# Fitting a nanobody to a phosphonate transporter

A binder for this site must cover greasy side chains while accommodating the polar and charged groups among them. Burying hydrocarbon is generally favorable, but a polar group stripped of water needs a new partner. The target is a protein annotated as a phosphonate transporter from Pseudomonadota, possibly a single domain of it, and the binder is a 120-residue nanobody. All structures and binding effects described here, however plausible, are computed rather than measured.

Target sequence: MQNISHALETLTNEQLNSLDFGVIGFDDEGMVKVYNAYESKVAGLSLESVIDADLFNSVAPCMNNFMVAQKIEDAIDESSELDEIMDYVLTLKMKPTRVKLRLLSSTQLTYSYVLILRS

Starting nanobody: QVQLQESGGGLVQPGGSLRLSCAASGLTDSINPMSWYRQAPGKERELVATTMNKSPTVQYADSVKGRFTISRDNAKNTVSLQMNSLKPEDTAVYYCNLYIVDLLNPAEYWGQGTQVTVSS

Numbering is sequential along each chain and follows no antibody scheme. Each mutant is made from, and compared with, the working design, meaning the best one so far.

## 1. Q59N

The binder's Q59, in CDR2, rests against target T12. With Q59N, the predicted association seems to improve, and this mutant becomes the working design. Asparagine keeps the same contact with one methylene fewer. A shorter amide may fit more easily, though the contacts show no clear cause.

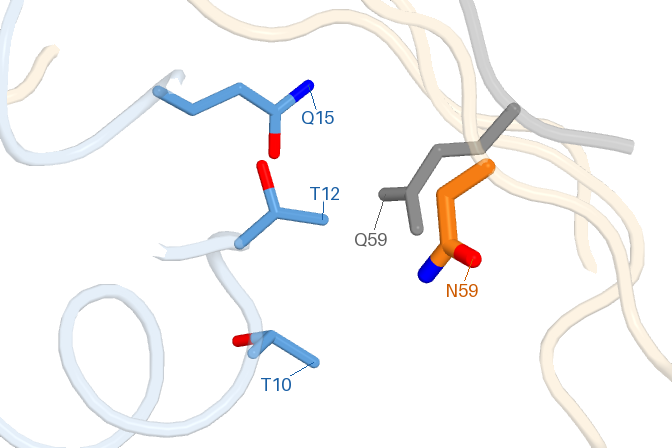
Q59N near target T10, T12 and Q15, with the old side chain in gray, the new one in orange and target residues in blue. Throughout, dashed lines are the polar contacts of just the one model drawn; the text counts only contacts that most of the models share.

## 2. K54T and D102W

The binder's K54 (CDR2) grazes target S18, and its D102 (CDR3) grazes target I4 and R102. The double mutant is expected to bind far less avidly than the working design and is discarded. No reliable bound arrangement emerges. Tryptophan's bulk or the removal of two charges could be responsible, but the mutations cannot be separated.

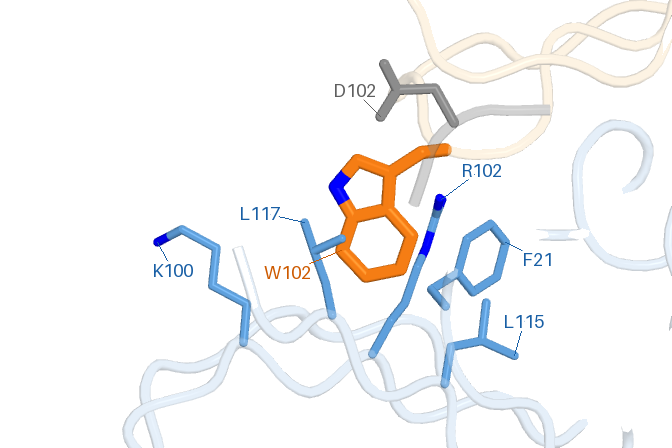
D102W with target F21, K100, R102, L115 and L117.

## 3. V101I

In CDR3, the binder's V101 lies against target L19 and F21. If V101I were made, predicted binding would be essentially untouched, so valine stays. Isoleucine meets the same two residues, and its extra carbon apparently finds little more to cover.

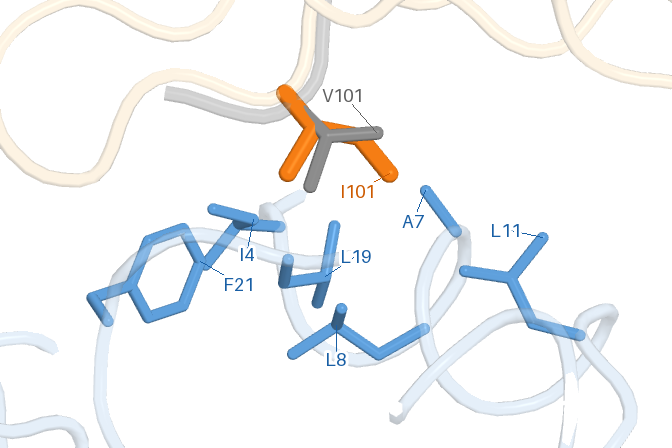
V101I with target I4, A7, L8, L11, L19 and F21.

## 4. P106A

The binder's P106, also in CDR3, contacts target I4 and R102. As a result of P106A, much predicted affinity is lost, and proline is retained. The mutant cannot be placed on the target with confidence. Proline both supplies a small nonpolar surface and restricts the backbone, so alanine may leave the loop less well shaped.

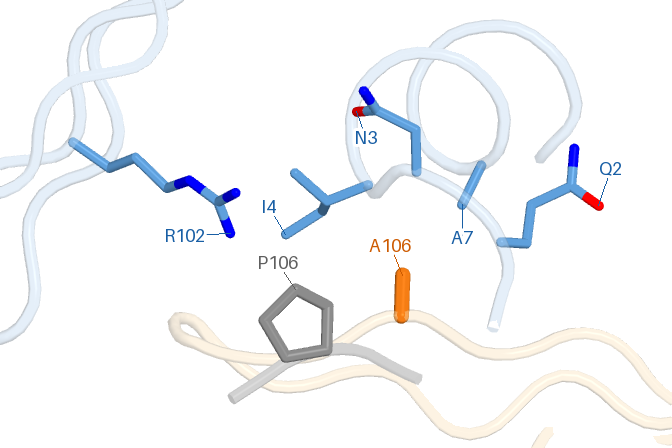
P106A with target Q2, N3, I4, A7 and R102.

## 5. T57D and V101F

The binder's T57 (CDR2) touches target E14 and makes a backbone hydrogen bond with Q15, while its V101 meets target L19 and F21. The computed outcome of T57D with V101F is positive for binding, and both enter the working design.

D57 keeps threonine's contacts and adds a hydrogen bond to target T12. F101 extends the nonpolar contact to target I4, A7, L8 and L11, a reach that neither valine nor isoleucine has. The binder's Y99 also gains packing and a hydrogen bond at target Q2. Either mutation could account for the improvement.

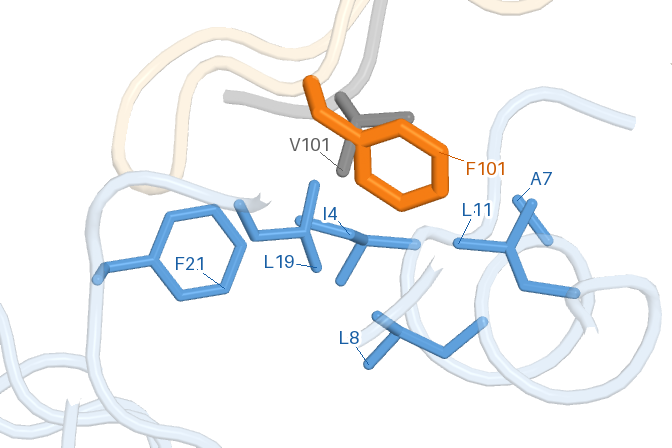
V101F with target I4, A7, L8, L11, L19 and F21.

## 6. L104G

The binder's L104, in CDR3, sits against I85, K100 and L117 on the target's strands. L104G greatly destabilizes the modelled complex and is rejected. No dependable binding geometry remains. Glycine probably both uncovers this patch and loosens the loop.

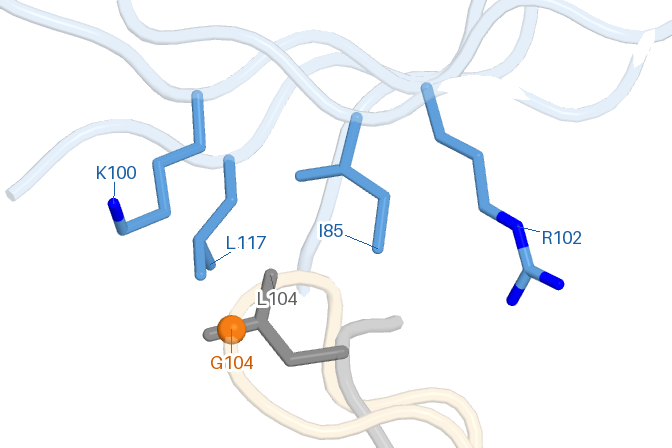
L104G with target I85, K100, R102 and L117.

## 7. I31P

In the working design, I31 of CDR1 contacts target L19 and D20. With I31P, the modelled association seems to strengthen, and the mutation is carried forward. Proline touches the same pair, while the binder's Y99 stops packing against target Q2. These contacts do not explain the gain, which may come from a stiffer CDR1.

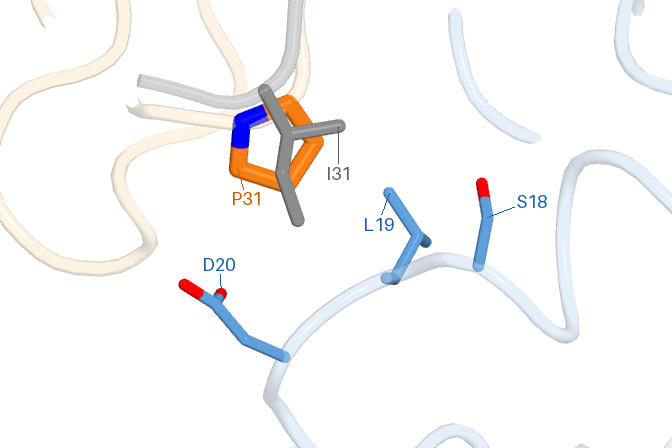
I31P with target S18, L19 and D20.

## 8. L103E

The binder's L103, in CDR3, nestles among target F21, R102, L115, I116 and L117, and its backbone hydrogen-bonds to that arginine. The L103E mutant is predicted to bind far less avidly than the working design, so leucine stays.

Glutamate retains only target L117. The interface shifts: the binder's L104 takes over the F21 contact and the bond to R102, while its Y99 and F101 lose target I4 and A7, respectively. A carboxylate appears ill suited to this largely nonpolar pocket, despite the neighboring positive charge.

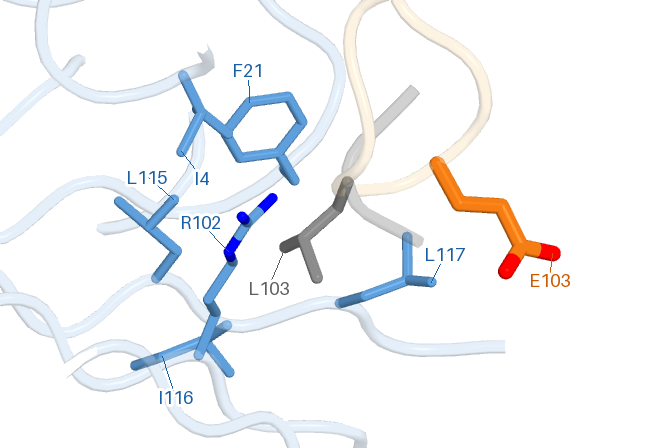
L103E with target I4, F21, R102, L115, I116 and L117.

## 9. T50H

The binder's T50, in CDR2, makes a backbone hydrogen bond with target Q15. If T50H were made, binding would be compromised according to the prediction, and the mutant is set aside. Histidine also hydrogen-bonds to Q15. The binder's Y99 regains target Q2, but its P33 loses target L11. The larger ring may disturb the local fit.

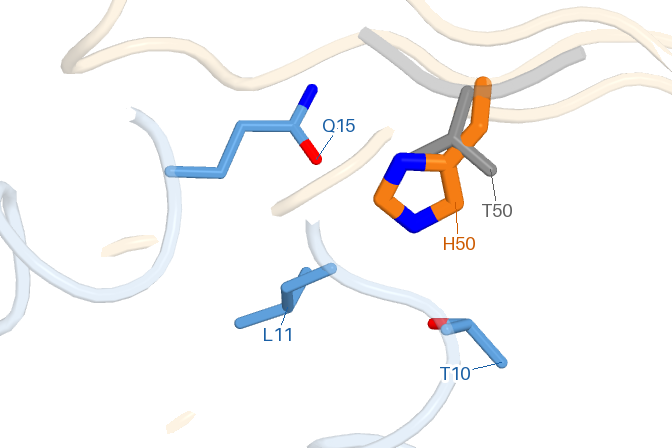
T50H with target T10, L11 and Q15.

## 10. L104N

The working design's L104 covers target I85, K100 and L117. As a result of L104N, computed affinity falls sharply, and leucine is kept. Asparagine touches only K100. The binder's L103 also loses packing with target R102 and I116, and its P106 parts from target I4. Together with the glycine mutant, this suggests that the patch needs a substantial nonpolar side chain, which also supports its neighbors.

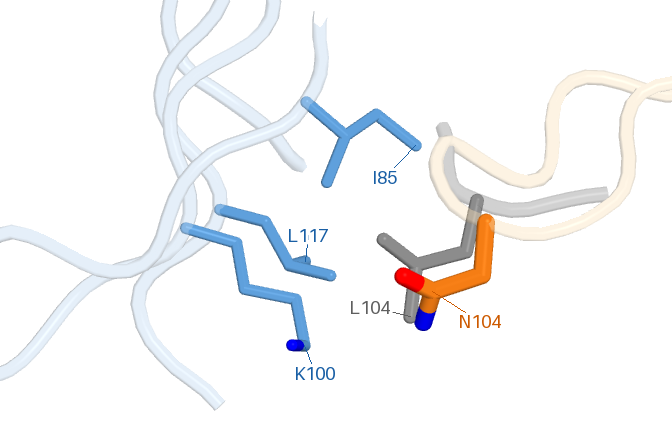
L104N with target I85, K100 and L117.

## 11. Y99H

The binder's Y99, in CDR3, leans on target I4 and A7 and hydrogen-bonds to the I4 backbone. Against the working design, the computed effect of Y99H is negative for binding, so tyrosine remains. Histidine keeps only A7, and the binder's L103 loses target I116. Shorter reach may contribute, as may placing a polar ring beside nonpolar helix residues.

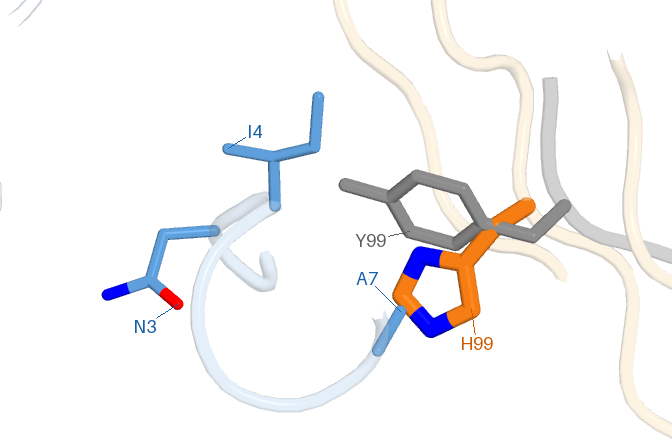
Y99H with target N3, I4 and A7.

## 12. P33S

In CDR1, the binder's P33 touches target L11. P33S greatly stabilizes the predicted complex and joins the working design. Serine itself has no persistent target contact. Elsewhere, the binder's Y99 gains packing with target Q2 and its E108 with target M1, while its F101 loses target I4. The benefit is probably indirect, perhaps because removing the proline ring lets nearby loops settle differently.

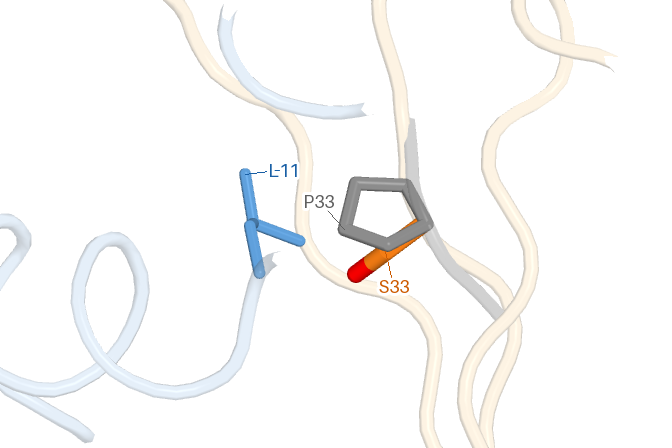
P33S with target L11.

## 13. D57T

The binder's D57 hydrogen-bonds to target T12, touches E14 and makes a backbone hydrogen bond with Q15. With D57T, which restores the starting residue, the predicted association seems to deteriorate greatly, so aspartate stays.

Threonine remains against target E14 and Q15 but lacks the T12 bond. The binder's P31 and Y99 also lose target D20 and Q2, respectively. This single mutation shows aspartate's value in the current background, plausibly as an acceptor for the T12 hydroxyl, even with the acidic E14 nearby.

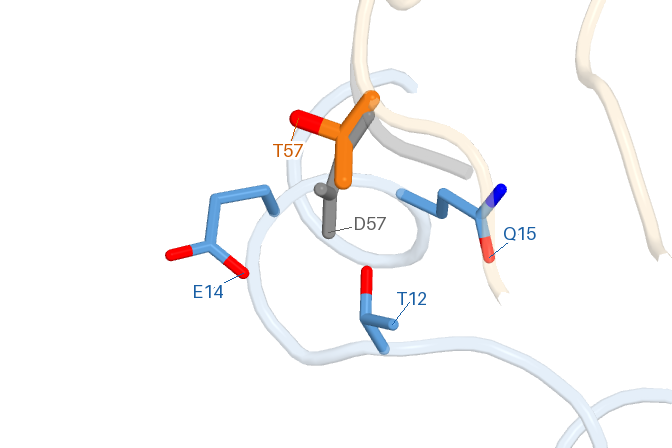
D57T with target T12, E14 and Q15.

## 14. Y99V and A107M

The binder's Y99 now contacts target Q2, I4 and A7, hydrogen-bonding to the backbone of the first two. Its A107, also in CDR3, only brushes target M1. The double mutant is expected to bind about as avidly as the working design and is not adopted.

V99 touches only target A7, and M107 finds no lasting partner. The binder's E108 loses contacts with target Q2, while its P106 gains target R102. Tyrosine's hydrogen bonds thus look dispensable here. Nonpolar valine may suit the position better than histidine, or methionine may compensate indirectly.

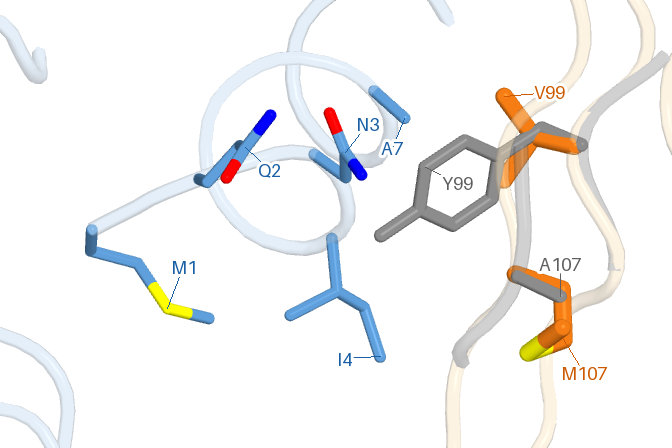
Y99V and A107M with target M1, Q2, N3, I4 and A7.

## 15. V58T and L104I

The binder's V58 (CDR2) lightly touches target T12 and Q15, and its L104 covers target I85, K100 and L117. If V58T and L104I were made, predicted binding would be severely compromised, so neither is kept.

Both new residues retain their predecessors' contacts, although the binder's P31 and Y99 lose target D20 and Q2, respectively. Isoleucine's branching near the backbone could strain CDR3, or threonine's hydroxyl could unsettle CDR2. The contacts do not identify the cause.

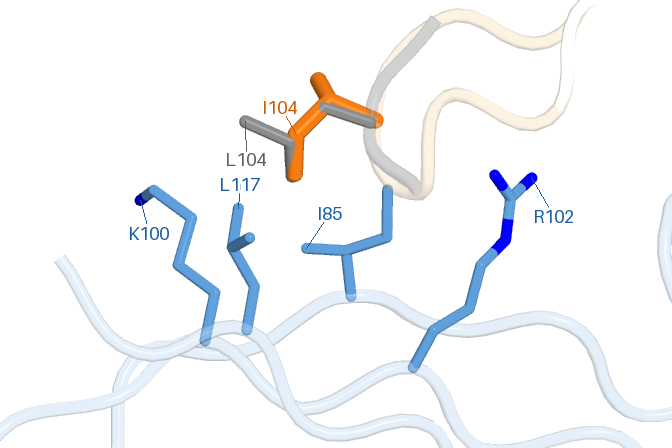
L104I with target I85, K100, R102 and L117.

## 16. P106W

The working design's P106 rests on target I4. P106W strongly destabilizes the modelled complex and is rejected. Tryptophan keeps I4 and reaches target L11, but the binder's Y99 loses its hydrogen bonds to the backbone of target Q2 and I4. Since alanine also fares badly, proline's ring shape or backbone restraint probably matters more than size.

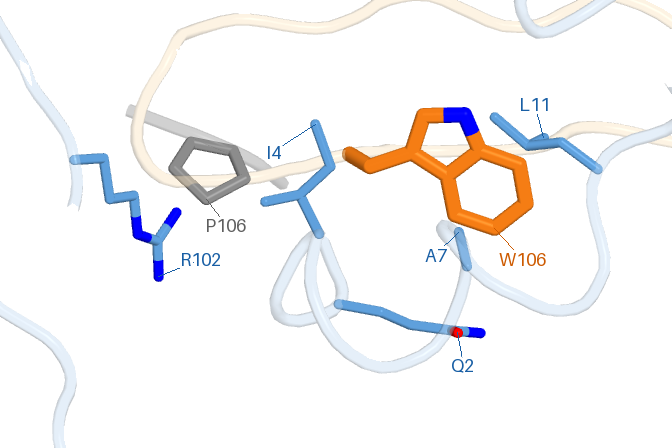
P106W with target Q2, I4, A7, L11 and R102.

## What the predictions favor

The best design is mutant 12, which carries I31P, P33S, T57D, Q59N and V101F. It has a confidently modelled interface and is predicted to bind far better than the starting nanobody.

Final sequence: QVQLQESGGGLVQPGGSLRLSCAASGLTDSPNSMSWYRQAPGKERELVATTMNKSPDVNYADSVKGRFTISRDNAKNTVSLQMNSLKPEDTAVYYCNLYIFDLLNPAEYWGQGTQVTVSS

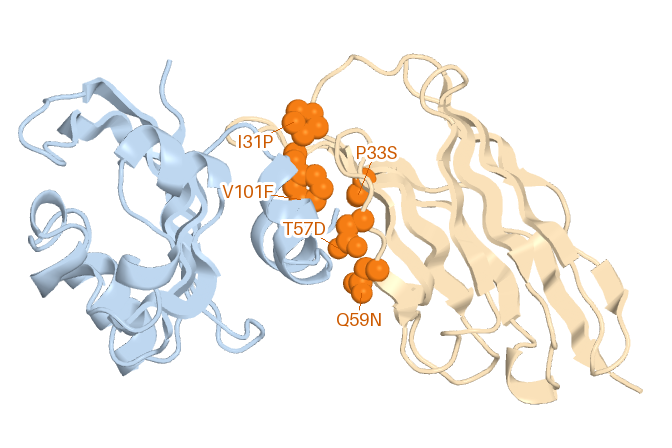
The final complex, with the target in pale blue, the binder in pale orange and side chains that differ from the start as orange spheres.

The predictions favor a nonpolar CDR3 core. Binder L103 fills the pocket around target F21, L115 and L117, L104 covers target I85 and L117, and P106 rests on target I4. Binder F101 spans target A7, L8, L11 and L19, although its contribution is never isolated. Tyrosine is preferred to histidine at binder position 99, but may not be essential.

Near target T12 and Q15, the predictions favor short polar side chains in CDR2: threonine at 50, aspartate at 57 and asparagine at 59. In CDR1, they favor proline at 31 and serine at 33, perhaps for their effects on loop shape.

Changes to avoid in the binder are glutamate at 103, glycine or asparagine at 104, alanine or tryptophan at 106, histidine at 50 or 99, and threonine at 57. The pairs K54T with D102W and V58T with L104I are also disfavored, with the responsible mutation unresolved in each.